# Exploring replacements in a minibinder against the Brevundimonas Tat pathway signal protein

The target is the Tat pathway signal protein from Brevundimonas.

Target sequence: MLARRLFTAALIAASLGATLGATGLASAAAPEGQSRDGQNRRVRVHNQTGVVLQKLQAADVRTGEFSGDLLGGSPVATGSSTPVTIDDGQGGCLYDLRAELAGGQTLVRENINVCRIADYYLTR

Starting binder sequence: SEESRRIDILIAQLQRLFHVFIQLRNEKGKYMSEEDPLYKEVQRIHEEIQKLINESDGMTAKQFRKEKDKLAAKILRKMAEL

Modelled complex:
Amino acid sequence: MLARRLFTAALIAASLGATLGATGLASAAAPEGQSRDGQNRRVRVHNQTGVVLQKLQAADVRTGEFSGDLLGGSPVATGSSTPVTIDDGQGGCLYDLRAELAGGQTLVRENINVCRIADYYLTR
Amino acid sequence: SEESRRIDILIAQLQRLFHVFIQLRNEKGKYMSEEDPLYKEVQRIHEEIQKLINESDGMTAKQFRKEKDKLAAKILRKMAEL
Repeated sequence: MLARRLFTAALIAASLGATLGATGLASAAAPEGQSRDGQNRRVRVHNQTGVVLQKLQAADVRTGEFSGDLLGGSPVATGSSTPVTIDDGQGGCLYDLRAELAGGQTLVRENINVCRIADYYLTR
Repeated sequence: SEESRRIDILIAQLQRLFHVFIQLRNEKGKYMSEEDPLYKEVQRIHEEIQKLINESDGMTAKQFRKEKDKLAAKILRKMAEL
């Protein structure tokens, strides 16, 4: 069993010279967001629809229970992207995505494996 | 596992190619209405990509690459039609 809390705290200030002892560490890249089960559910959603993406919600396919707005109230312009974490805490990887677009259209995209992708390209 | 890692690389390659296809469509001003056949074709290709990703747990990397290459060829043919 891994202590998952430790993965998010690895900040290393490596401004020191090369003369330090055996284990000088460079600044780590920002840690990847990992869920408690070790899966990566952080997905960069790219808005390729041609209109503003106003709201994005996800539901685990097993329950159909949609989340709150994954955009946190910050619309995404067409051609832009934003990272979202698609994770209800119940260990699932398959989600339906529901997108509300400027102009009133709603898109539903089913059976997205959020554990196996780093990017999702929302198209119309 | 090594198979899973290789499949993840292939997934990223396919997603990147799809992204290039969409960028090219958008640059040519092809934000089509839902009634345009190309609009629906892009959606079908996208669904095929997601289906392949969802089926990847049952594949070797070699099997996945074969299916990925079929989709990639389809995407390239559609890009050439733009």

All structures and effects on binding described here come from computational prediction, and none has been measured in a laboratory.

## 1. Mutant R25E

Adding R25E to the binder should, by prediction, make binding weaker. In the starting design, our first reference, Arg25 on helix 1 only grazes target Gln48 and Arg124, and Glu25 finds no lasting partner. Hydrogen bonds appear elsewhere, from binder Ser4 and Gln43 to target Arg116 and Thr123 respectively, so the contacts do not readily explain the loss. Arg25 stays.

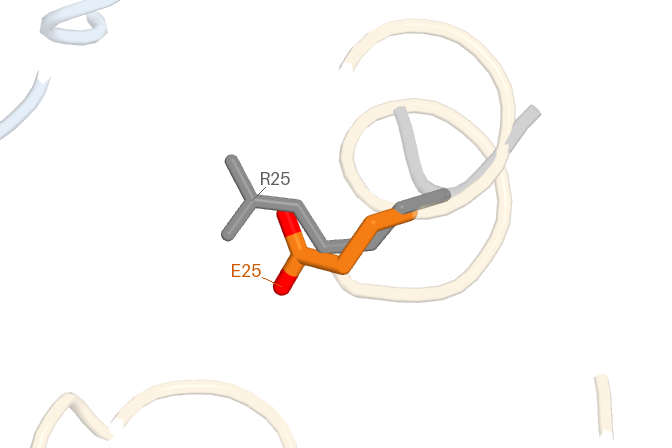
R25E, with the old binder laid onto the new pose, the old side chain gray and the new one orange; target residues, blue in close-ups, are too distant to appear here. In every panel, a dashed line is a polar contact in that particular model; some don't hold up in repeat predictions, and the text doesn't count them.

## 2. Mutant F18Y/H46W

It seems from the prediction that the F18Y/H46W mutant binds the target far less strongly than the reference. Before the change, Phe18 on binder helix 1 rests against target Tyr121 and Thr123, and His46 on helix 2 against target Tyr120. The mutant cannot be placed reliably on the target. Both replacements add bulk and may crowd this surface, but neither can be blamed alone. Both are dropped.

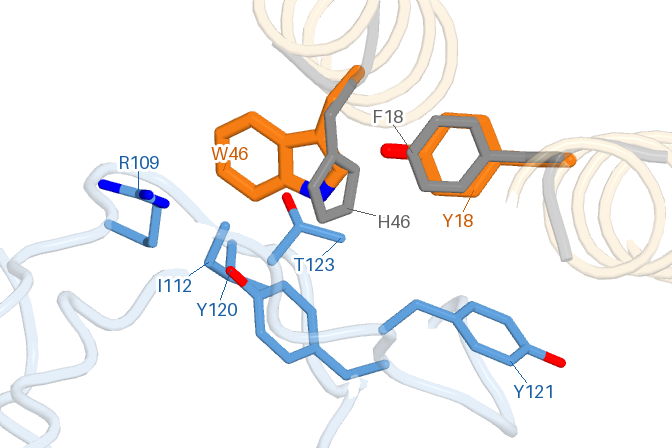
F18Y/H46W, with target Arg109, Ile112, Tyr120, Tyr121 and Thr123.

## 3. Mutant Q50E

The change is Q50E, and the predicted effect is a much looser hold on the target. Gln50 on binder helix 2 lies against target Ile112, while Glu50 touches both Ile112 and Tyr120. Binder His46 and Asn54 gain hydrogen bonds, and Tyr31 leaves target Gly50. Glutamate has nearly the shape of glutamine, so the likely cost is a negative charge partly shielded from water by hydrophobic neighbours. Gln50 is kept.

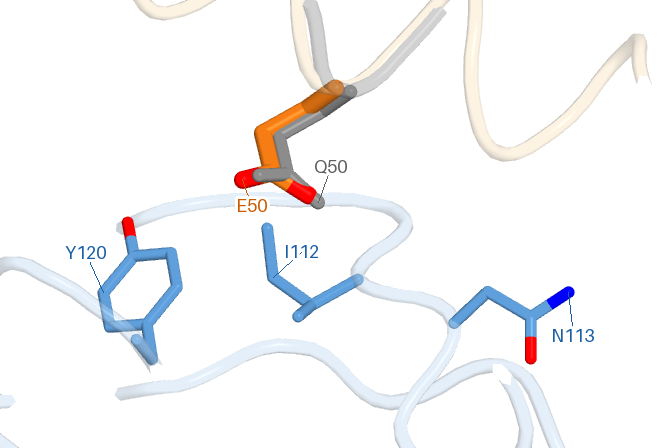
Q50E, with target Ile112, Asn113 and Tyr120.

## 4. Mutant V42Q

What V42Q does to modelled binding, relative to the reference, is reduce it. Val42 on binder helix 2 just brushes target Thr123, whereas Gln42 forms a hydrogen bond to the backbone of target Arg124. That bond may not repay the cost of immobilizing a flexible side chain and stripping away its water. The reference is unchanged.

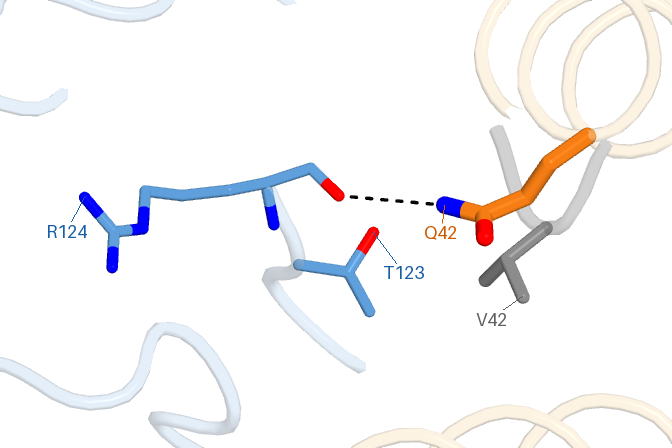
V42Q, with target Thr123 and Arg124.

## 5. Mutant H46I

Incorporating H46I is predicted to boost affinity. Binder His46 leans on target Tyr120, whereas Ile46 settles against Tyr121 and Thr123. Hydrogen bonds also form from the binder's Ser4 backbone to target Arg116, from His19 to target Tyr121 and from Arg25 to target Gln48, although Tyr31 loses target Gly50. A more compact side chain than the histidine ring may let both helices seat better. This mutant becomes the reference.

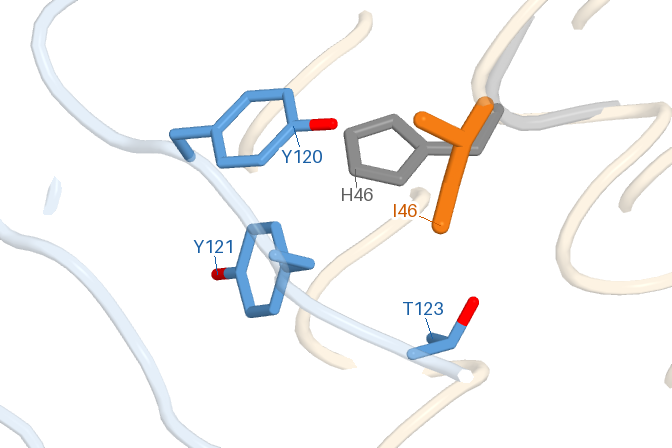
H46I, with the old binder laid onto the new pose, beside target Tyr120, Tyr121 and Thr123.

## 6. Mutant R25L

Adding R25L to the binder is expected to weaken binding. Binder Arg25 now donates a hydrogen bond to target Gln48, which the shorter, nonpolar leucine cannot do, and Leu25 makes no persistent contact. Binder Met32 comes to touch Gln48, but Gln50 loses its bonds to the backbone of target Glu110 and Asn111. Together with R25E, this suggests that arginine's reach and hydrogen bond donors matter here. Arg25 is retained.

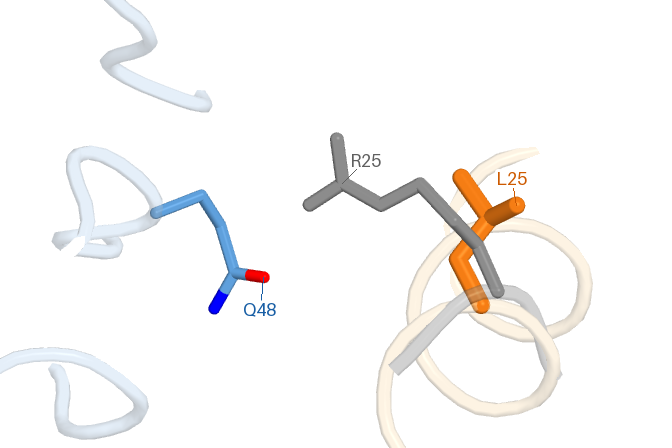
R25L, with target Gln48.

## 7. Mutant Y31E/Y39W

The Y31E/Y39W mutant seems, as modelled, to bind more strongly than the reference. At position 31, in a binder loop, neither tyrosine nor glutamate holds a stable target contact. On helix 2, Tyr39 lies against target Arg124 and bonds to its backbone, while Trp39 instead lays its broader ring on target Thr49.

The binder shifts: its Ile7 meets target Arg116, and its Gln43 reaches target Thr123 and the Gln48 backbone. Meanwhile, binder His19 and Ile22 let go of Tyr121 and Gln48 respectively. The effects of the two replacements cannot be separated, and both pass into the new reference.

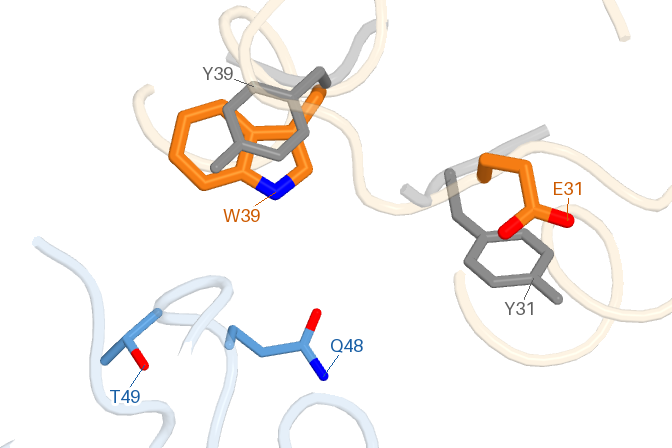
Y31E/Y39W, with the old binder laid onto the new pose, beside target Gln48 and Thr49.

## 8. Mutant I46N

The change is I46N, and the computed effect is a much tighter hold on the target. Binder Ile46 rests against target Gln48, Tyr121 and Thr123. Asn46 instead forms hydrogen bonds to the Tyr121 backbone and to Thr123. Asparagine is similarly compact, and its amide probably satisfies polar groups along the target strand that isoleucine can only cover.

The pose shifts again, restoring binder His19's contacts with target Tyr121 and bringing Gln15 against the same residue. Some contacts go, including a salt bridge from binder Glu34 to target Arg124 and the packing of Ile11 against target Arg116. This mutant is now the reference.

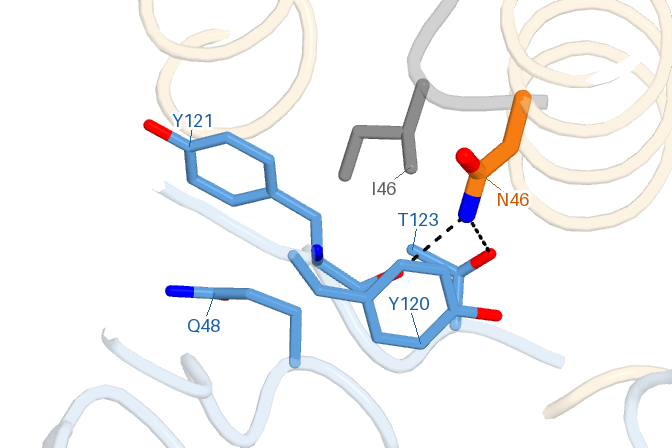
I46N, with target Gln48, Tyr120, Tyr121 and Thr123.

## 9. Mutant N26E

What N26E does to predicted binding is reduce it. Asn26 on binder helix 1 forms a hydrogen bond with target Gln48, which Glu26 hardly touches. Binder Trp39 also trades target Gly50 for Arg124. The longer, charged side chain apparently fits the spot beside Gln48 less well, and Asn26 stays.

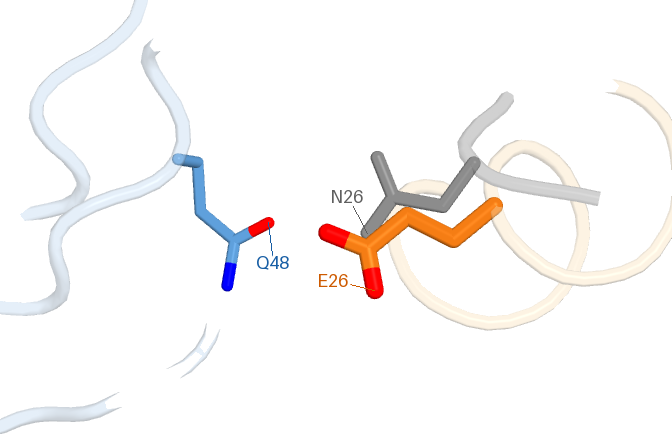
N26E, with target Gln48.

## 10. Mutant D8K

Incorporating D8K is predicted to leave affinity about the same. Asp8 on binder helix 1 forms a salt bridge with target Arg116, whereas Lys8 simply lies alongside it. Binder Ile11 gains contact with that arginine, and the Ser4 backbone loses its bond to it. Tolerance of a charge reversal suggests that this salt bridge contributes little, or that the new packing offsets its loss. The reference keeps Asp8.

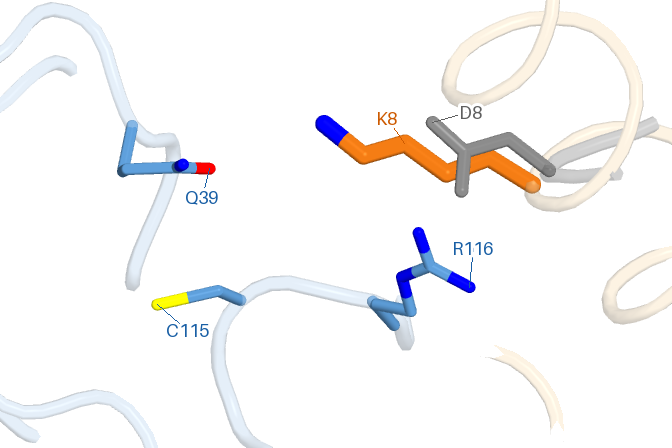
D8K, with target Gln39, Cys115 and Arg116.

## 11. Mutant I7Y/H19L

Adding I7Y/H19L should make binding weaker, according to the prediction. On binder helix 1, Ile7 touches target Arg116, but Tyr7 has no consistent partner. Leu19 sits against target Gln48 and Tyr121 without histidine's hydrogen bond to Tyr121. The binder moves, gaining contacts with target Thr123 and Arg124, while its Phe18 leaves Tyr121 and its bonds from Arg25 to target Gln48 and Glu34 to target Gln105 break. Either replacement could be responsible, and neither is kept.

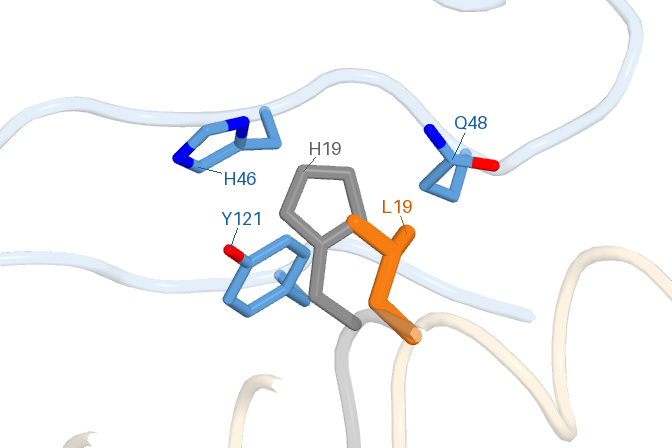
H19L, with target His46, Gln48 and Tyr121.

## 12. Mutant D8W

It seems that the D8W mutant binds about as strongly as the reference in the prediction. Binder Trp8 gives up aspartate's salt bridge and spreads over target Arg116 and Ala118. As with lysine, binder Ile11 gains contact with Arg116 and the Ser4 backbone bond disappears. Position 8 appears to accept very different side chains, and the reference stands.

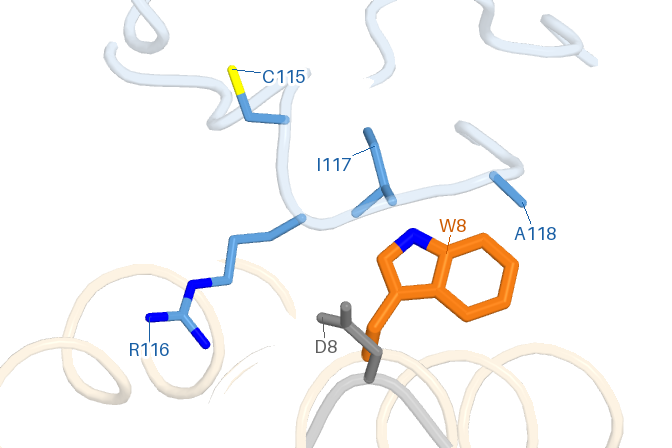
D8W, with target Cys115, Arg116, Ile117 and Ala118.

## 13. Mutant N26Q

The change is N26Q, and the modelled hold on the target is looser. Binder Gln26 preserves the hydrogen bond to target Gln48. However, binder Arg25 loses its bond to the Gln48 backbone, Glu34 leaves target Arg124, and Trp39 leaves target Thr49. Making the same bond with a longer side chain may displace the neighbours. Asn26 remains.

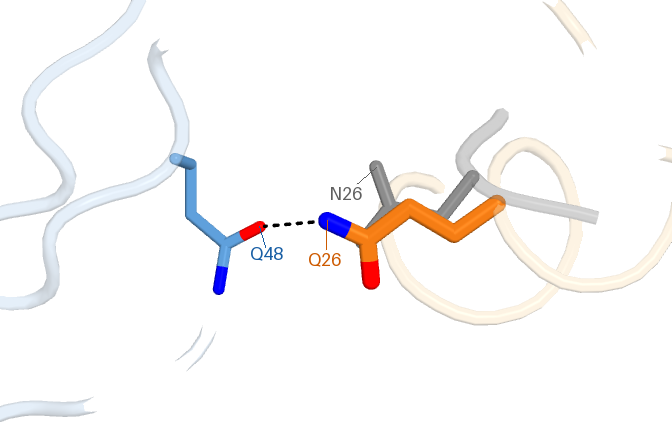
N26Q, with target Gln48.

## 14. Mutant N26H

What N26H does to computed binding, relative to the reference, is reduce it. Binder His26 also bonds to target Gln48, and Met32 gains contact with target Gln48 and Thr49. Yet binder Arg25 again loses its bond to the Gln48 backbone, and Trp39 lifts off target Thr49 and Gly50. Glutamate, glutamine and histidine are all larger than asparagine, which points to a size constraint. The replacement is dropped.

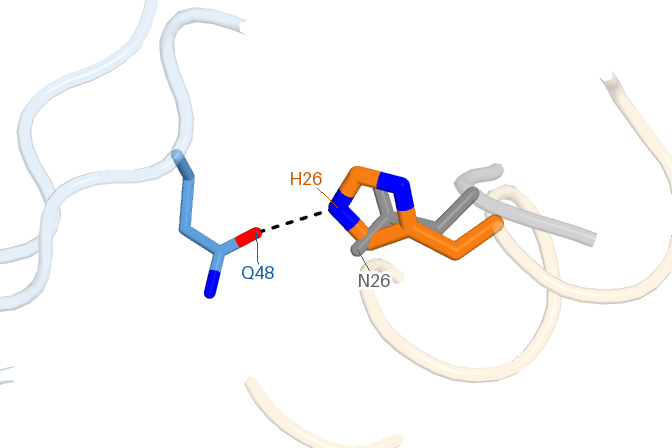
N26H, with target Gln48.

## 15. Mutant S4E

Incorporating S4E is not expected to alter affinity appreciably. Ser4, near the start of binder helix 1, bonds through its backbone to target Arg116, while Glu4 only skims that residue. Elsewhere, binder Glu34 gains a salt bridge with target Arg124. An acid placed near an arginine does not necessarily pair with it. Ser4 is kept.

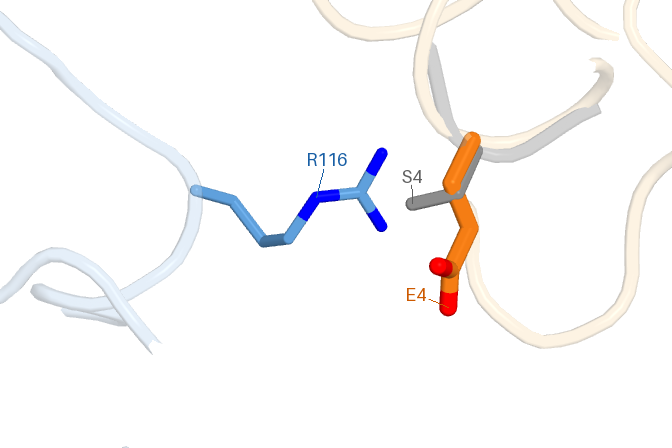
S4E, with target Arg116.

## 16. Mutant I11E/I22Y

The I11E/I22Y mutant appears, by prediction, to bind far less strongly than the reference. On binder helix 1, Ile11 lightly touches target Arg116 and Ile117, and Ile22 nestles against target Gln48 and Tyr121. No trustworthy arrangement of the mutant complex emerges. Tyrosine may be too large for its site, or glutamate may bring an unwelcome charge, but the pair cannot tell us which. Neither is carried forward.

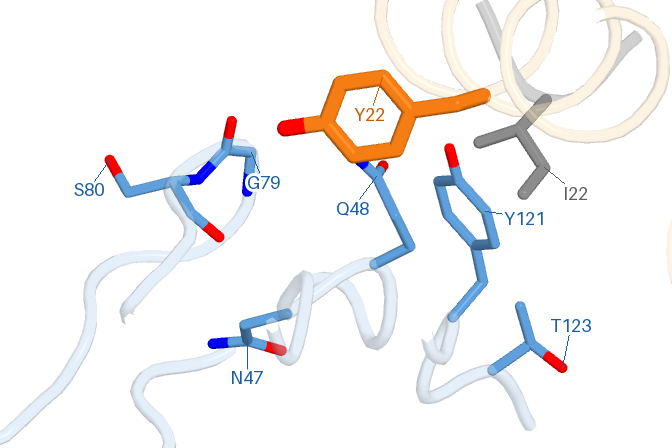
I22Y, with the mutant laid onto the earlier design's pose, among target residues including Asn47, Gln48, Tyr121 and Thr123.

## The resulting design

The best design overall is mutant 8. It differs from the start by Y31E/Y39W/H46N and is predicted to bind far better, with a confidently modelled interface.

Final sequence: SEESRRIDILIAQLQRLFHVFIQLRNEKGKEMSEEDPLWKEVQRINEEIQKLINESDGMTAKQFRKEKDKLAAKILRKMAEL

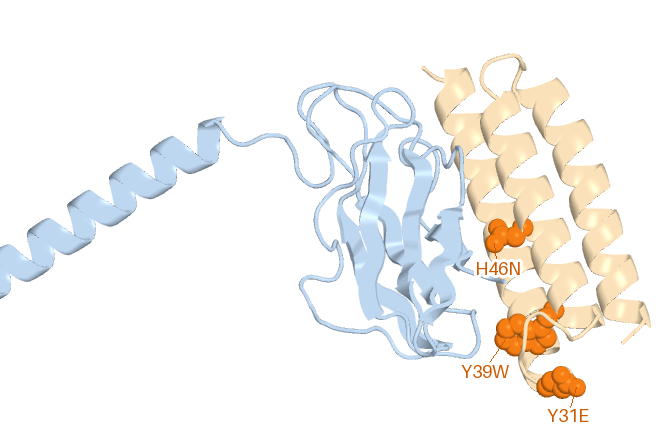
The whole final complex, with the target pale blue, the binder pale orange and the side chains of Y31E/Y39W/H46N as orange spheres.

## What this target wants from a binder

The predictions favor a compact side chain that can form hydrogen bonds at binder position 46, facing the target's Tyr121 backbone and Thr123. Isoleucine improves on histidine there, and asparagine improves greatly on isoleucine. Binder Gln15, Phe18, His19 and Ile22 surround target Tyr121, and Gln43 bonds to target Thr123 and Arg124, though their individual contributions are untested. Beside target Ile112 and Tyr120, neutral glutamine is strongly preferred to glutamate at position 50.

At the target loop from Gln48 to Gly50, the predictions favor the binder's long donor Arg25 and short amide Asn26. The aromatic Trp39 covers this loop, but its benefit is seen only together with Glu31. Target Arg116 is held by binder Ile7, Asp8, Ile53, Ser56, Asp57 and the Ser4 backbone, with positions 4 and 8 tolerating the replacements tried.

The predictions argue against replacing Arg25, enlarging Asn26, or putting glutamate at position 50 or glutamine at 42. They also disfavor the pairs F18Y/H46W, I11E/I22Y and I7Y/H19L, each of which adds aromatic bulk. A new hydrogen bond alone does not ensure better predicted binding, so judge each replacement by how the whole interface responds.